Engineer: The target is a response regulator from Methylobacteriaceae.

Target sequence: MSYRPPLPKGTIGVLVVEDETLLLMETADAFAAAGTAVFEARHADEAMIILAGRDDISVVVTDLDMPAGQVSGRQLVDTILARWPEIGVVISSGAPTGQGGLLSERIRFVHKPCRPDDLVNAAFAIVSHLTGSF

Starting minibinder: SIEYYARRFFETLAELKRNGYENARPYIQRMTAAYHELEREGADPELLRELRAILAQLLLDYFDREAARRAAQ

The two are predicted to dock like this:
Amino acid sequence: MSYRPPLPKGTIGVLVVEDETLLLMETADAFAAAGTAVFEARHADEAMIILAGRDDISVVVTDLDMPAGQVSGRQLVDTILARWPEIGVVISSGAPTGQGGLLSERIRFVHKPCRPDDLVNAAFAIVSHLTGSF
Amino acid sequence: SIEYYARRFFETLAELKRNGYENARPYIQRMTAAYHELEREGADPELLRELRAILAQLLLDYFDREAARRAAQ
Repeated sequence: MSYRPPLPKGTIGVLVVEDETLLLMETADAFAAAGTAVFEARHADEAMIILAGRDDISVVVTDLDMPAGQVSGRQLVDTILARWPEIGVVISSGAPTGQGGLLSERIRFVHKPCRPDDLVNAAFAIVSHLTGSF
Repeated sequence: SIEYYARRFFETLAELKRNGYENARPYIQRMTAAYHELEREGADPELLRELRAILAQLLLDYFDREAARRAAQ
């Protein structure tokens, strides 16, 4: 289900980008249980398409270890930071160089292995900081 | 139908190419709509992958051109 109508006011839109089906489902379920409207993408290419077609996504949760399509996970993150100043990014990474914690007001790394709740907490921390609520 | 939306996607792409990629936003929007209809109708996964790649590159190029335009103003 790729198209959805605009979200109701006050609803936080979260885009979860994860190529591994079970992990995508678990992560999306955790965000839905937390009260967000969840959008799912299995590739950075699909994530780009969703972001370009919507204005109600507040945070993107992405895995940089995804196999690259036309757009890499790194290019996706760079584009978000440059083009959508209101959108926060949570990056999960298994690489030793991507340590957890806040790198900026808009971006957080969460070190793998991590629980879906760790990603939810990181996303809400970014949204709360950027909007002054939550 | 799948054939209808696939034709609309590629016809729109051809129009955009003939236009030298000028004013790309409405073309990309039409192509994206056709892509989502193909997704909804269960089009072949390999076709969907190819269309996603085309759209993602068009969007990346579009955003790069937009940024360059703003920096020049």

Analyst: All structures and edit outcomes here are inferred from computational predictions, not measured.

Engineer: Does Gln29→Arg + Ala53→Pro in the binder sacrifice predicted binding strength?

Analyst: Yes, predicted strength drops. Originally, binder Gln29 has no stable contact and Ala53 only grazes target Asp45 and Gln70. The variant cannot be placed reliably, so contacts don't explain the loss.

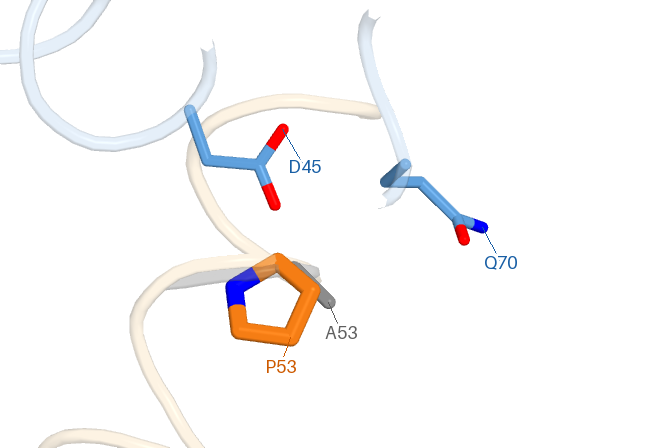
Ala53→Pro, with the old side chain gray, the new one orange, and target Asp45 and Gln70 blue. Each close-up shows one of several predicted models, with close polar atoms joined by dashes; a bond that most other predictions lack is treated as absent in the text.

Engineer: Is the Thr32→Trp + Leu59→Phe variant predicted to bind less well than the starting design?

Analyst: Yes, weaker binding is predicted. Binder Thr32 brushes target Ile49, while binder Leu59 rests against target Met48, Ile49 and Ala52. No dependable pose emerges; perhaps the aromatic rings crowd this patch.

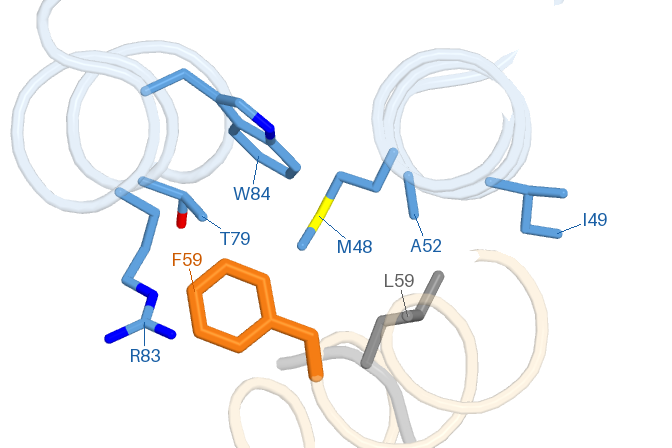
Leu59→Phe beside target Met48, Ile49 and Ala52.

Engineer: Does Thr32→Ile + Ala53→Pro + Ala56→Val + Arg70→Ala help or hurt?

Analyst: It helps greatly in the prediction, and becomes the working design. On binder helix 2, Ile32 now covers target Ile49, Ala52 and Gly53. On helix 3, Val56 keeps alanine's contact with target Asp45 and adds Ile49 and Gln70. Binder Pro53 and Ala70 make little or no contact. Elsewhere, binder Gln29 gains a hydrogen bond to target Ala52's backbone and binder Tyr35 meets target Ile49, though binder Gln57 loses its packing against target Gln70. Better burial of the target's hydrophobic Ile49 plausibly explains the gain, but no edit is isolated.

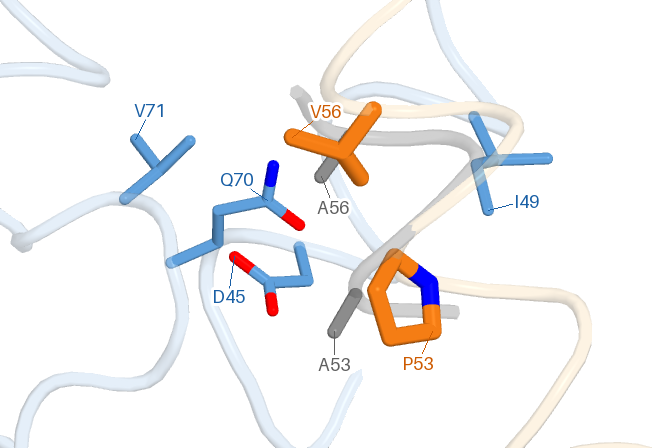
Ala56→Val + Ala53→Pro with target Asp45, Ile49, Gln70 and Val71.

Engineer: Does Arg40→Gln + Phe63→Trp sacrifice modelled strength?

Analyst: Yes, modelled strength falls sharply. Binder position 40 has no lasting contact either way, and both rings at 63 lie against target Met48, Thr79, Arg83 and Trp84. The contacts leave this unexplained.

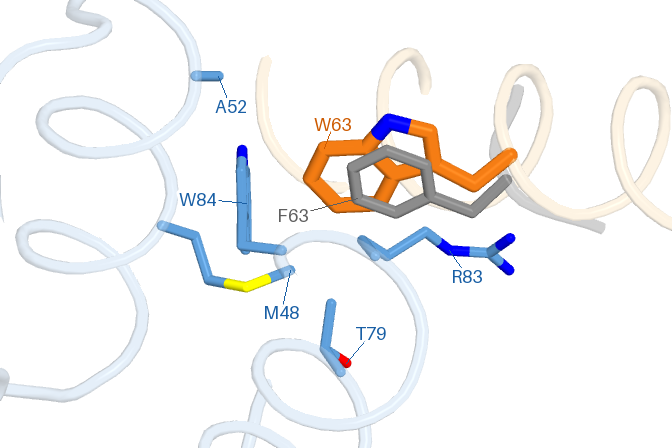
Phe63→Trp among target Met48, Thr79, Arg83 and Trp84.

Engineer: Would weaker binding be expected from Ile32→Tyr + Glu39→Gln + Arg52→Ser + Pro53→Ser?

Analyst: Yes, much weaker binding is expected, with no reliable placement. Removing binder Glu39's charge might ease repulsion from target Glu46, but Glu39 also hydrogen-bonds to target Ser2. Tyrosine may fit poorly at 32, and serine probably cannot replace binder Arg52 against target Glu46 and Ile49.

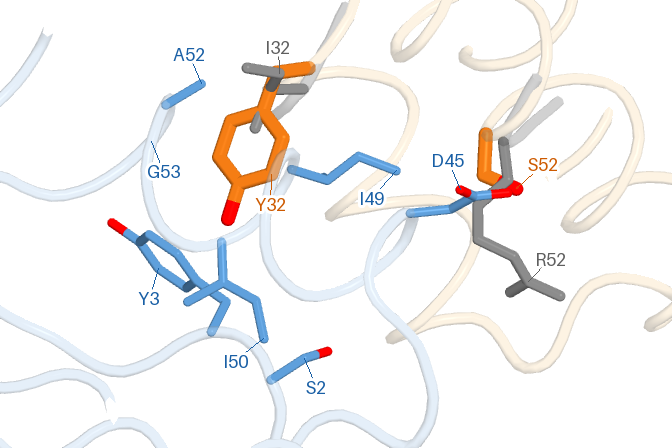
Ile32→Tyr + Arg52→Ser with target Asp45, Ile49, Ala52 and Gly53.

Engineer: Does His36→Phe + Phe63→Arg help or hurt?

Analyst: It hurts predicted binding badly, leaving the pose uncertain. Binder His36 normally leans on target Tyr3. At 63, arginine would replace an aromatic ring with a positive charge near target Arg83, a possible source of repulsion.

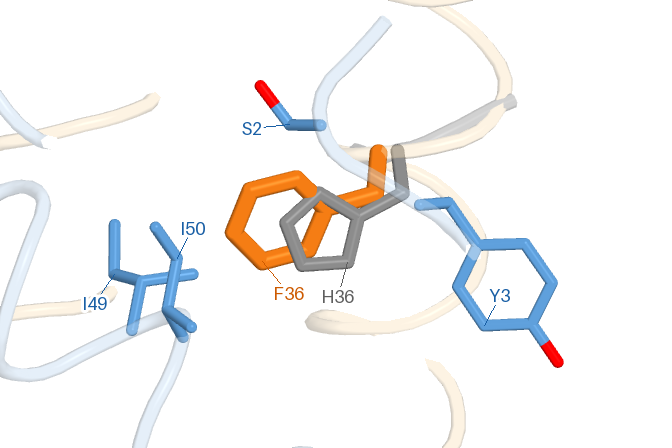
His36→Phe overlaid on the working design's pose, near target Ser2 and Tyr3.

Engineer: Does Gln29→Met + Val56→Tyr sacrifice computed strength?

Analyst: Yes, a great deal of computed strength is lost, and no convincing pose remains. Methionine's side chain cannot donate glutamine's hydrogen bond to target Ala52, and tyrosine may overfill valine's space between target Asp45, Ile49 and Gln70.

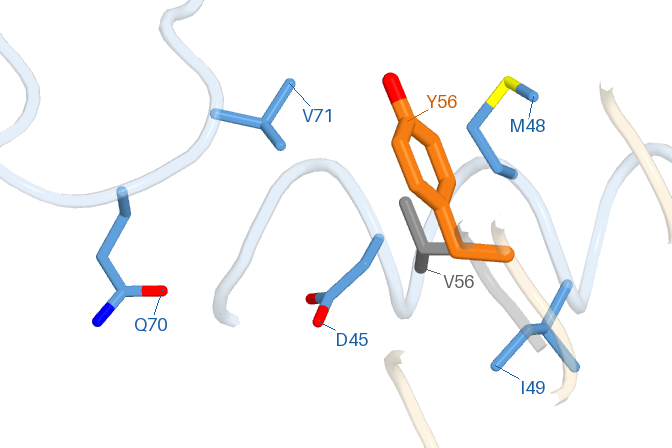
Val56→Tyr beside target Asp45, Ile49 and Gln70.

Engineer: Would the Gln29→Arg + Leu59→Ile variant be expected to bind less well than the working design?

Analyst: No, better binding is predicted, and both edits join the working design. Binder Arg29 keeps the backbone hydrogen bond to target Ala52, lies against Gly53 and forms a salt bridge with Asp55. Binder Arg25 now pairs with that aspartate too. Binder Ile59 adds target Ile49 to leucine's contacts with Met48 and Ala52, while binder Leu60 takes over from Phe63 against target Met48. Both charge pairing and closer packing may contribute. Arg29 also appeared in the first design, so the accompanying residues matter.

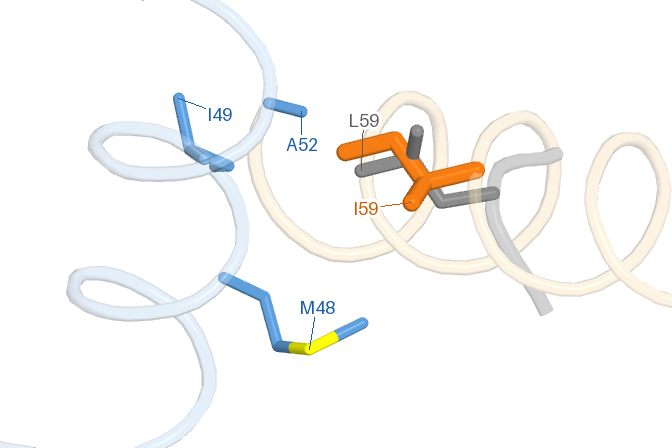
Leu59→Ile with target Met48, Ile49 and Ala52.

Engineer: Does Glu50→Ala + Ile59→Val help or hurt?

Analyst: It hurts severely in the model. Binder position 50 has no consistent partner before or after. Valine at 59, one carbon smaller, keeps target Ala52 but loses Met48 and Ile49. That lost packing is the likelier cause, though the edits aren't separated.

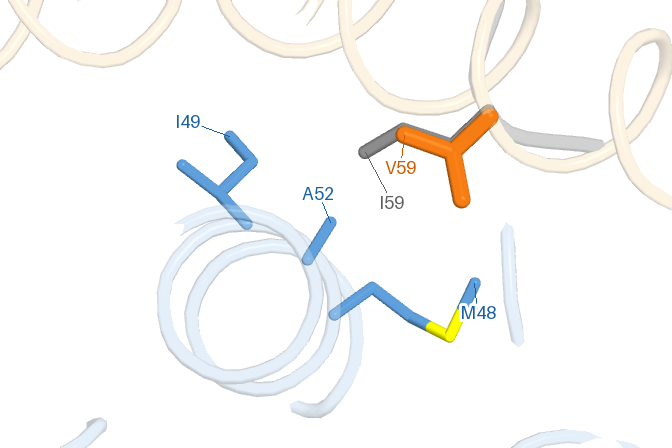
Ile59→Val with target Met48, Ile49 and Ala52.

Engineer: Does Arg29→Gln + Ile32→Thr sacrifice predicted strength?

Analyst: Yes, predicted strength falls steeply, without a trustworthy pose. Both edits restore starting residues. Glutamine cannot form a salt bridge with target Asp55, and threonine offers less hydrophobic surface to target Ile49 and Ala52, so either could matter.

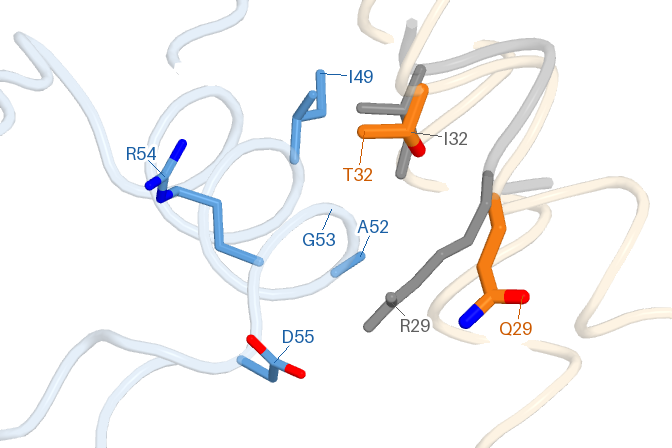
Arg29→Gln + Ile32→Thr near target Ile49, Ala52, Gly53 and Asp55.

Engineer: Is weaker binding predicted for Arg29→Lys + His36→Tyr + Val56→Glu + Gln57→Glu?

Analyst: Yes, far weaker binding is predicted, and the placement is unresolved. Glutamate at 56 would sit by target Asp45 and may be repelled. The other edits could disturb binder Arg29's backbone hydrogen bond, His36's packing against target Ser2 and Tyr3, and binder Gln57's hydrogen bond to target Gln70.

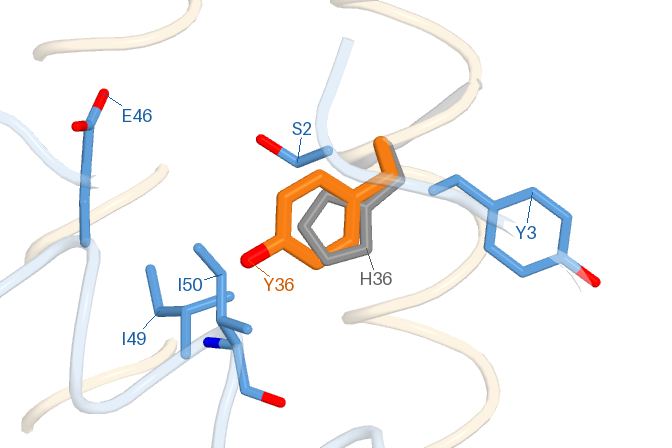
His36→Tyr overlaid on the working design's pose, near target Ser2, Tyr3 and Glu46.

Engineer: Does Val56→Ser + Leu60→Asp help or hurt?

Analyst: It hurts modelled binding greatly, and the binder shifts position. Valine's contacts with target Asp45, Ile49 and Gln70 disappear, as does leucine's with Met48. Both replacements merely skim target Thr21, with the aspartate also grazing Arg42. Polar side chains seem ill suited to the original patch.

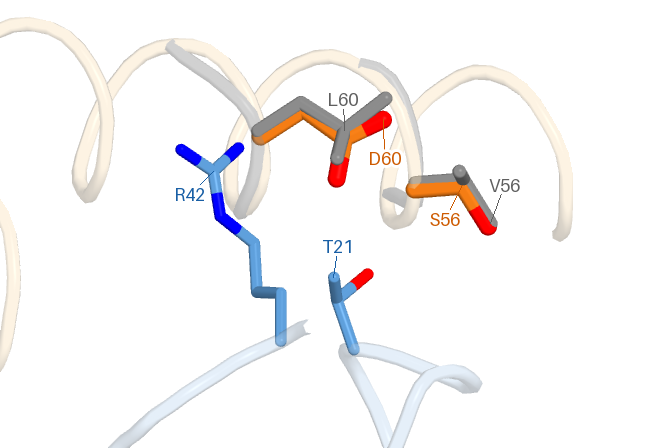
Val56→Ser + Leu60→Asp near target Thr21 and Arg42, with the working design overlaid on the variant's pose.

Engineer: Does Glu37→Phe + Leu55→Glu sacrifice expected strength?

Analyst: Yes, a large loss is expected, with no settled pose. Binder Glu37 only brushes target Tyr3, whereas binder Leu55 presses against target Ile49. Burying a charge against that hydrophobic side chain is probably costly.

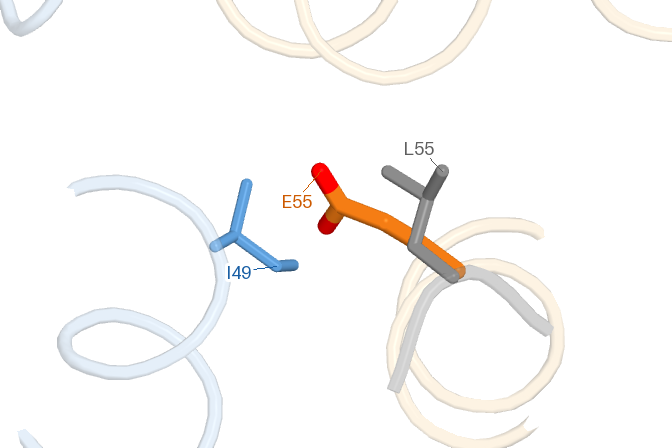
Leu55→Glu overlaid on the working design's pose, beside target Ile49.

Engineer: Would the Ile32→Val + His36→Tyr + Val56→Asp + Phe63→Tyr variant be expected to bind less well?

Analyst: Yes, weaker binding is expected, in a different pose. These positions leave their partners around target Ile49, Tyr3 and Trp84. Binder Val32 meets target Leu22, binder Tyr36 hydrogen-bonds to target Glu26, and binder Asp56 grazes target Thr21. Binder Tyr63 nestles among target Thr21, Leu24 and Arg42, hydrogen-bonding to Glu40 and Met25's backbone. The new contacts apparently don't compensate for those lost.

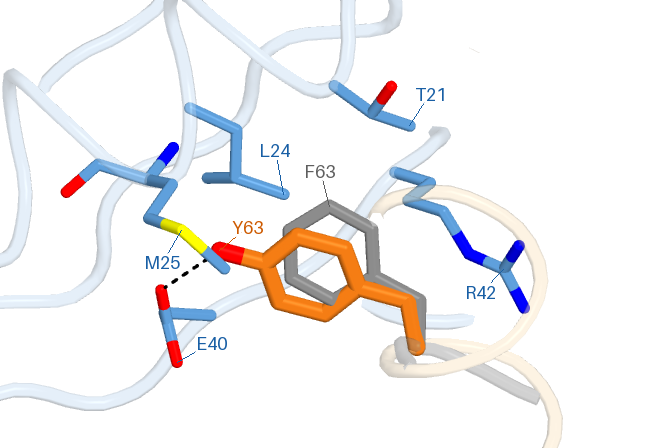
Phe63→Tyr near target Leu24, Met25 and Glu40, with the working design overlaid on the variant's pose.

Engineer: Does Arg29→Ile + Ile32→Met + Tyr35→Ser + Glu39→Ile help or hurt?

Analyst: It hurts computed binding heavily, and no clear pose emerges. The like charge near target Glu46 goes, but so does the arginine at 29 that pairs with target Asp55. Replacing binder Ile32 and Tyr35 may also loosen packing around target Ile49.

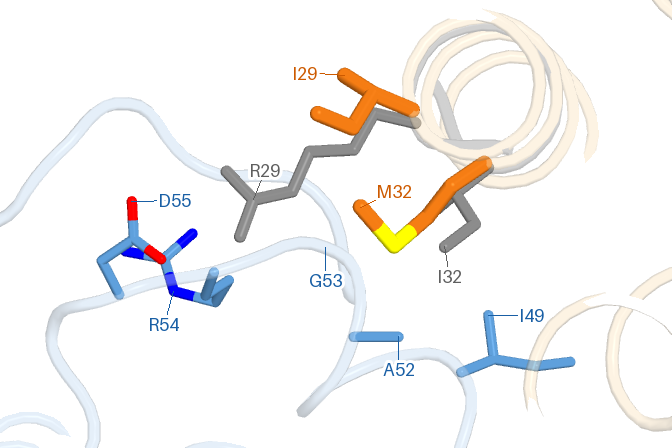
Arg29→Ile + Ile32→Met overlaid on the working design's pose, near target Ile49, Ala52 and Asp55.

Engineer: Does Arg29→Tyr + His36→Val sacrifice predicted strength?

Analyst: Yes, the predicted loss is large and the placement unreliable. Tyrosine lacks arginine's charge for target Asp55, and valine may not reach target Ser2 and Tyr3 as histidine does.

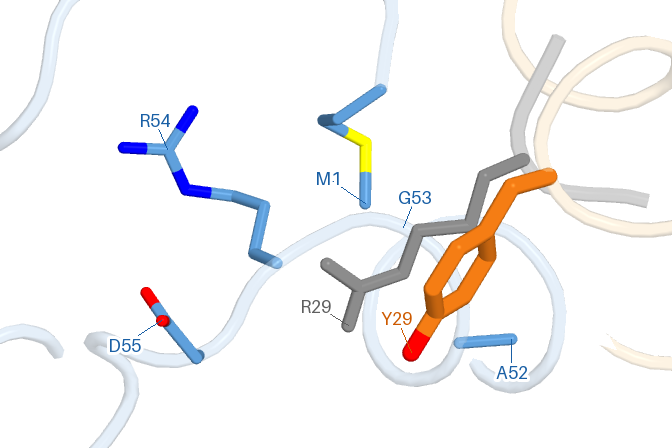
Arg29→Tyr near target Ala52, Gly53 and Asp55.

Engineer: Which design is best overall?

Analyst: The one carrying Gln29→Arg + Thr32→Ile + Ala53→Pro + Ala56→Val + Leu59→Ile + Arg70→Ala. It is predicted to bind far better than the start, with a confidently modelled interface.

Final sequence: SIEYYARRFFETLAELKRNGYENARPYIRRMIAAYHELEREGADPELLRELRPILVQLILDYFDREAARAAAQ

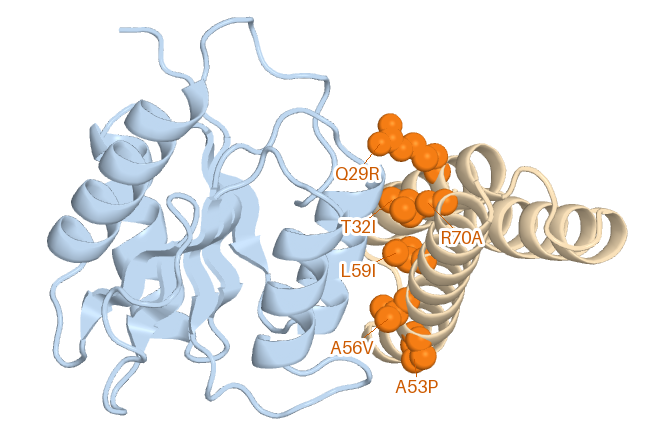
The final complex, with the target pale blue, the binder pale orange and side chains that differ from the start as orange spheres.

Engineer: What does this target want from a binder?

Analyst: The predictions favor hydrophobic cover over target Met48, Ile49 and Ala52, supplied by binder Ile32, Tyr35, Leu55, Val56, Ile59 and Leu60, with Arg52 packed alongside. They also favor positive charge from binder Arg25 and Arg29 facing target Asp55. Around that core, the best design keeps binder His36 against target Ser2 and Tyr3, binder Gln57 hydrogen-bonded to target Gln70, and binder Phe63 against target Thr79, Arg83 and Trp84.

The predictions disfavor designs with aromatics at binder positions 32, 56 or 59, valine at 59, acidic residues at 55, 56 or 60, or replacements for Arg29, His36 or Phe63. Because every design combines edits, these individual preferences remain inferences.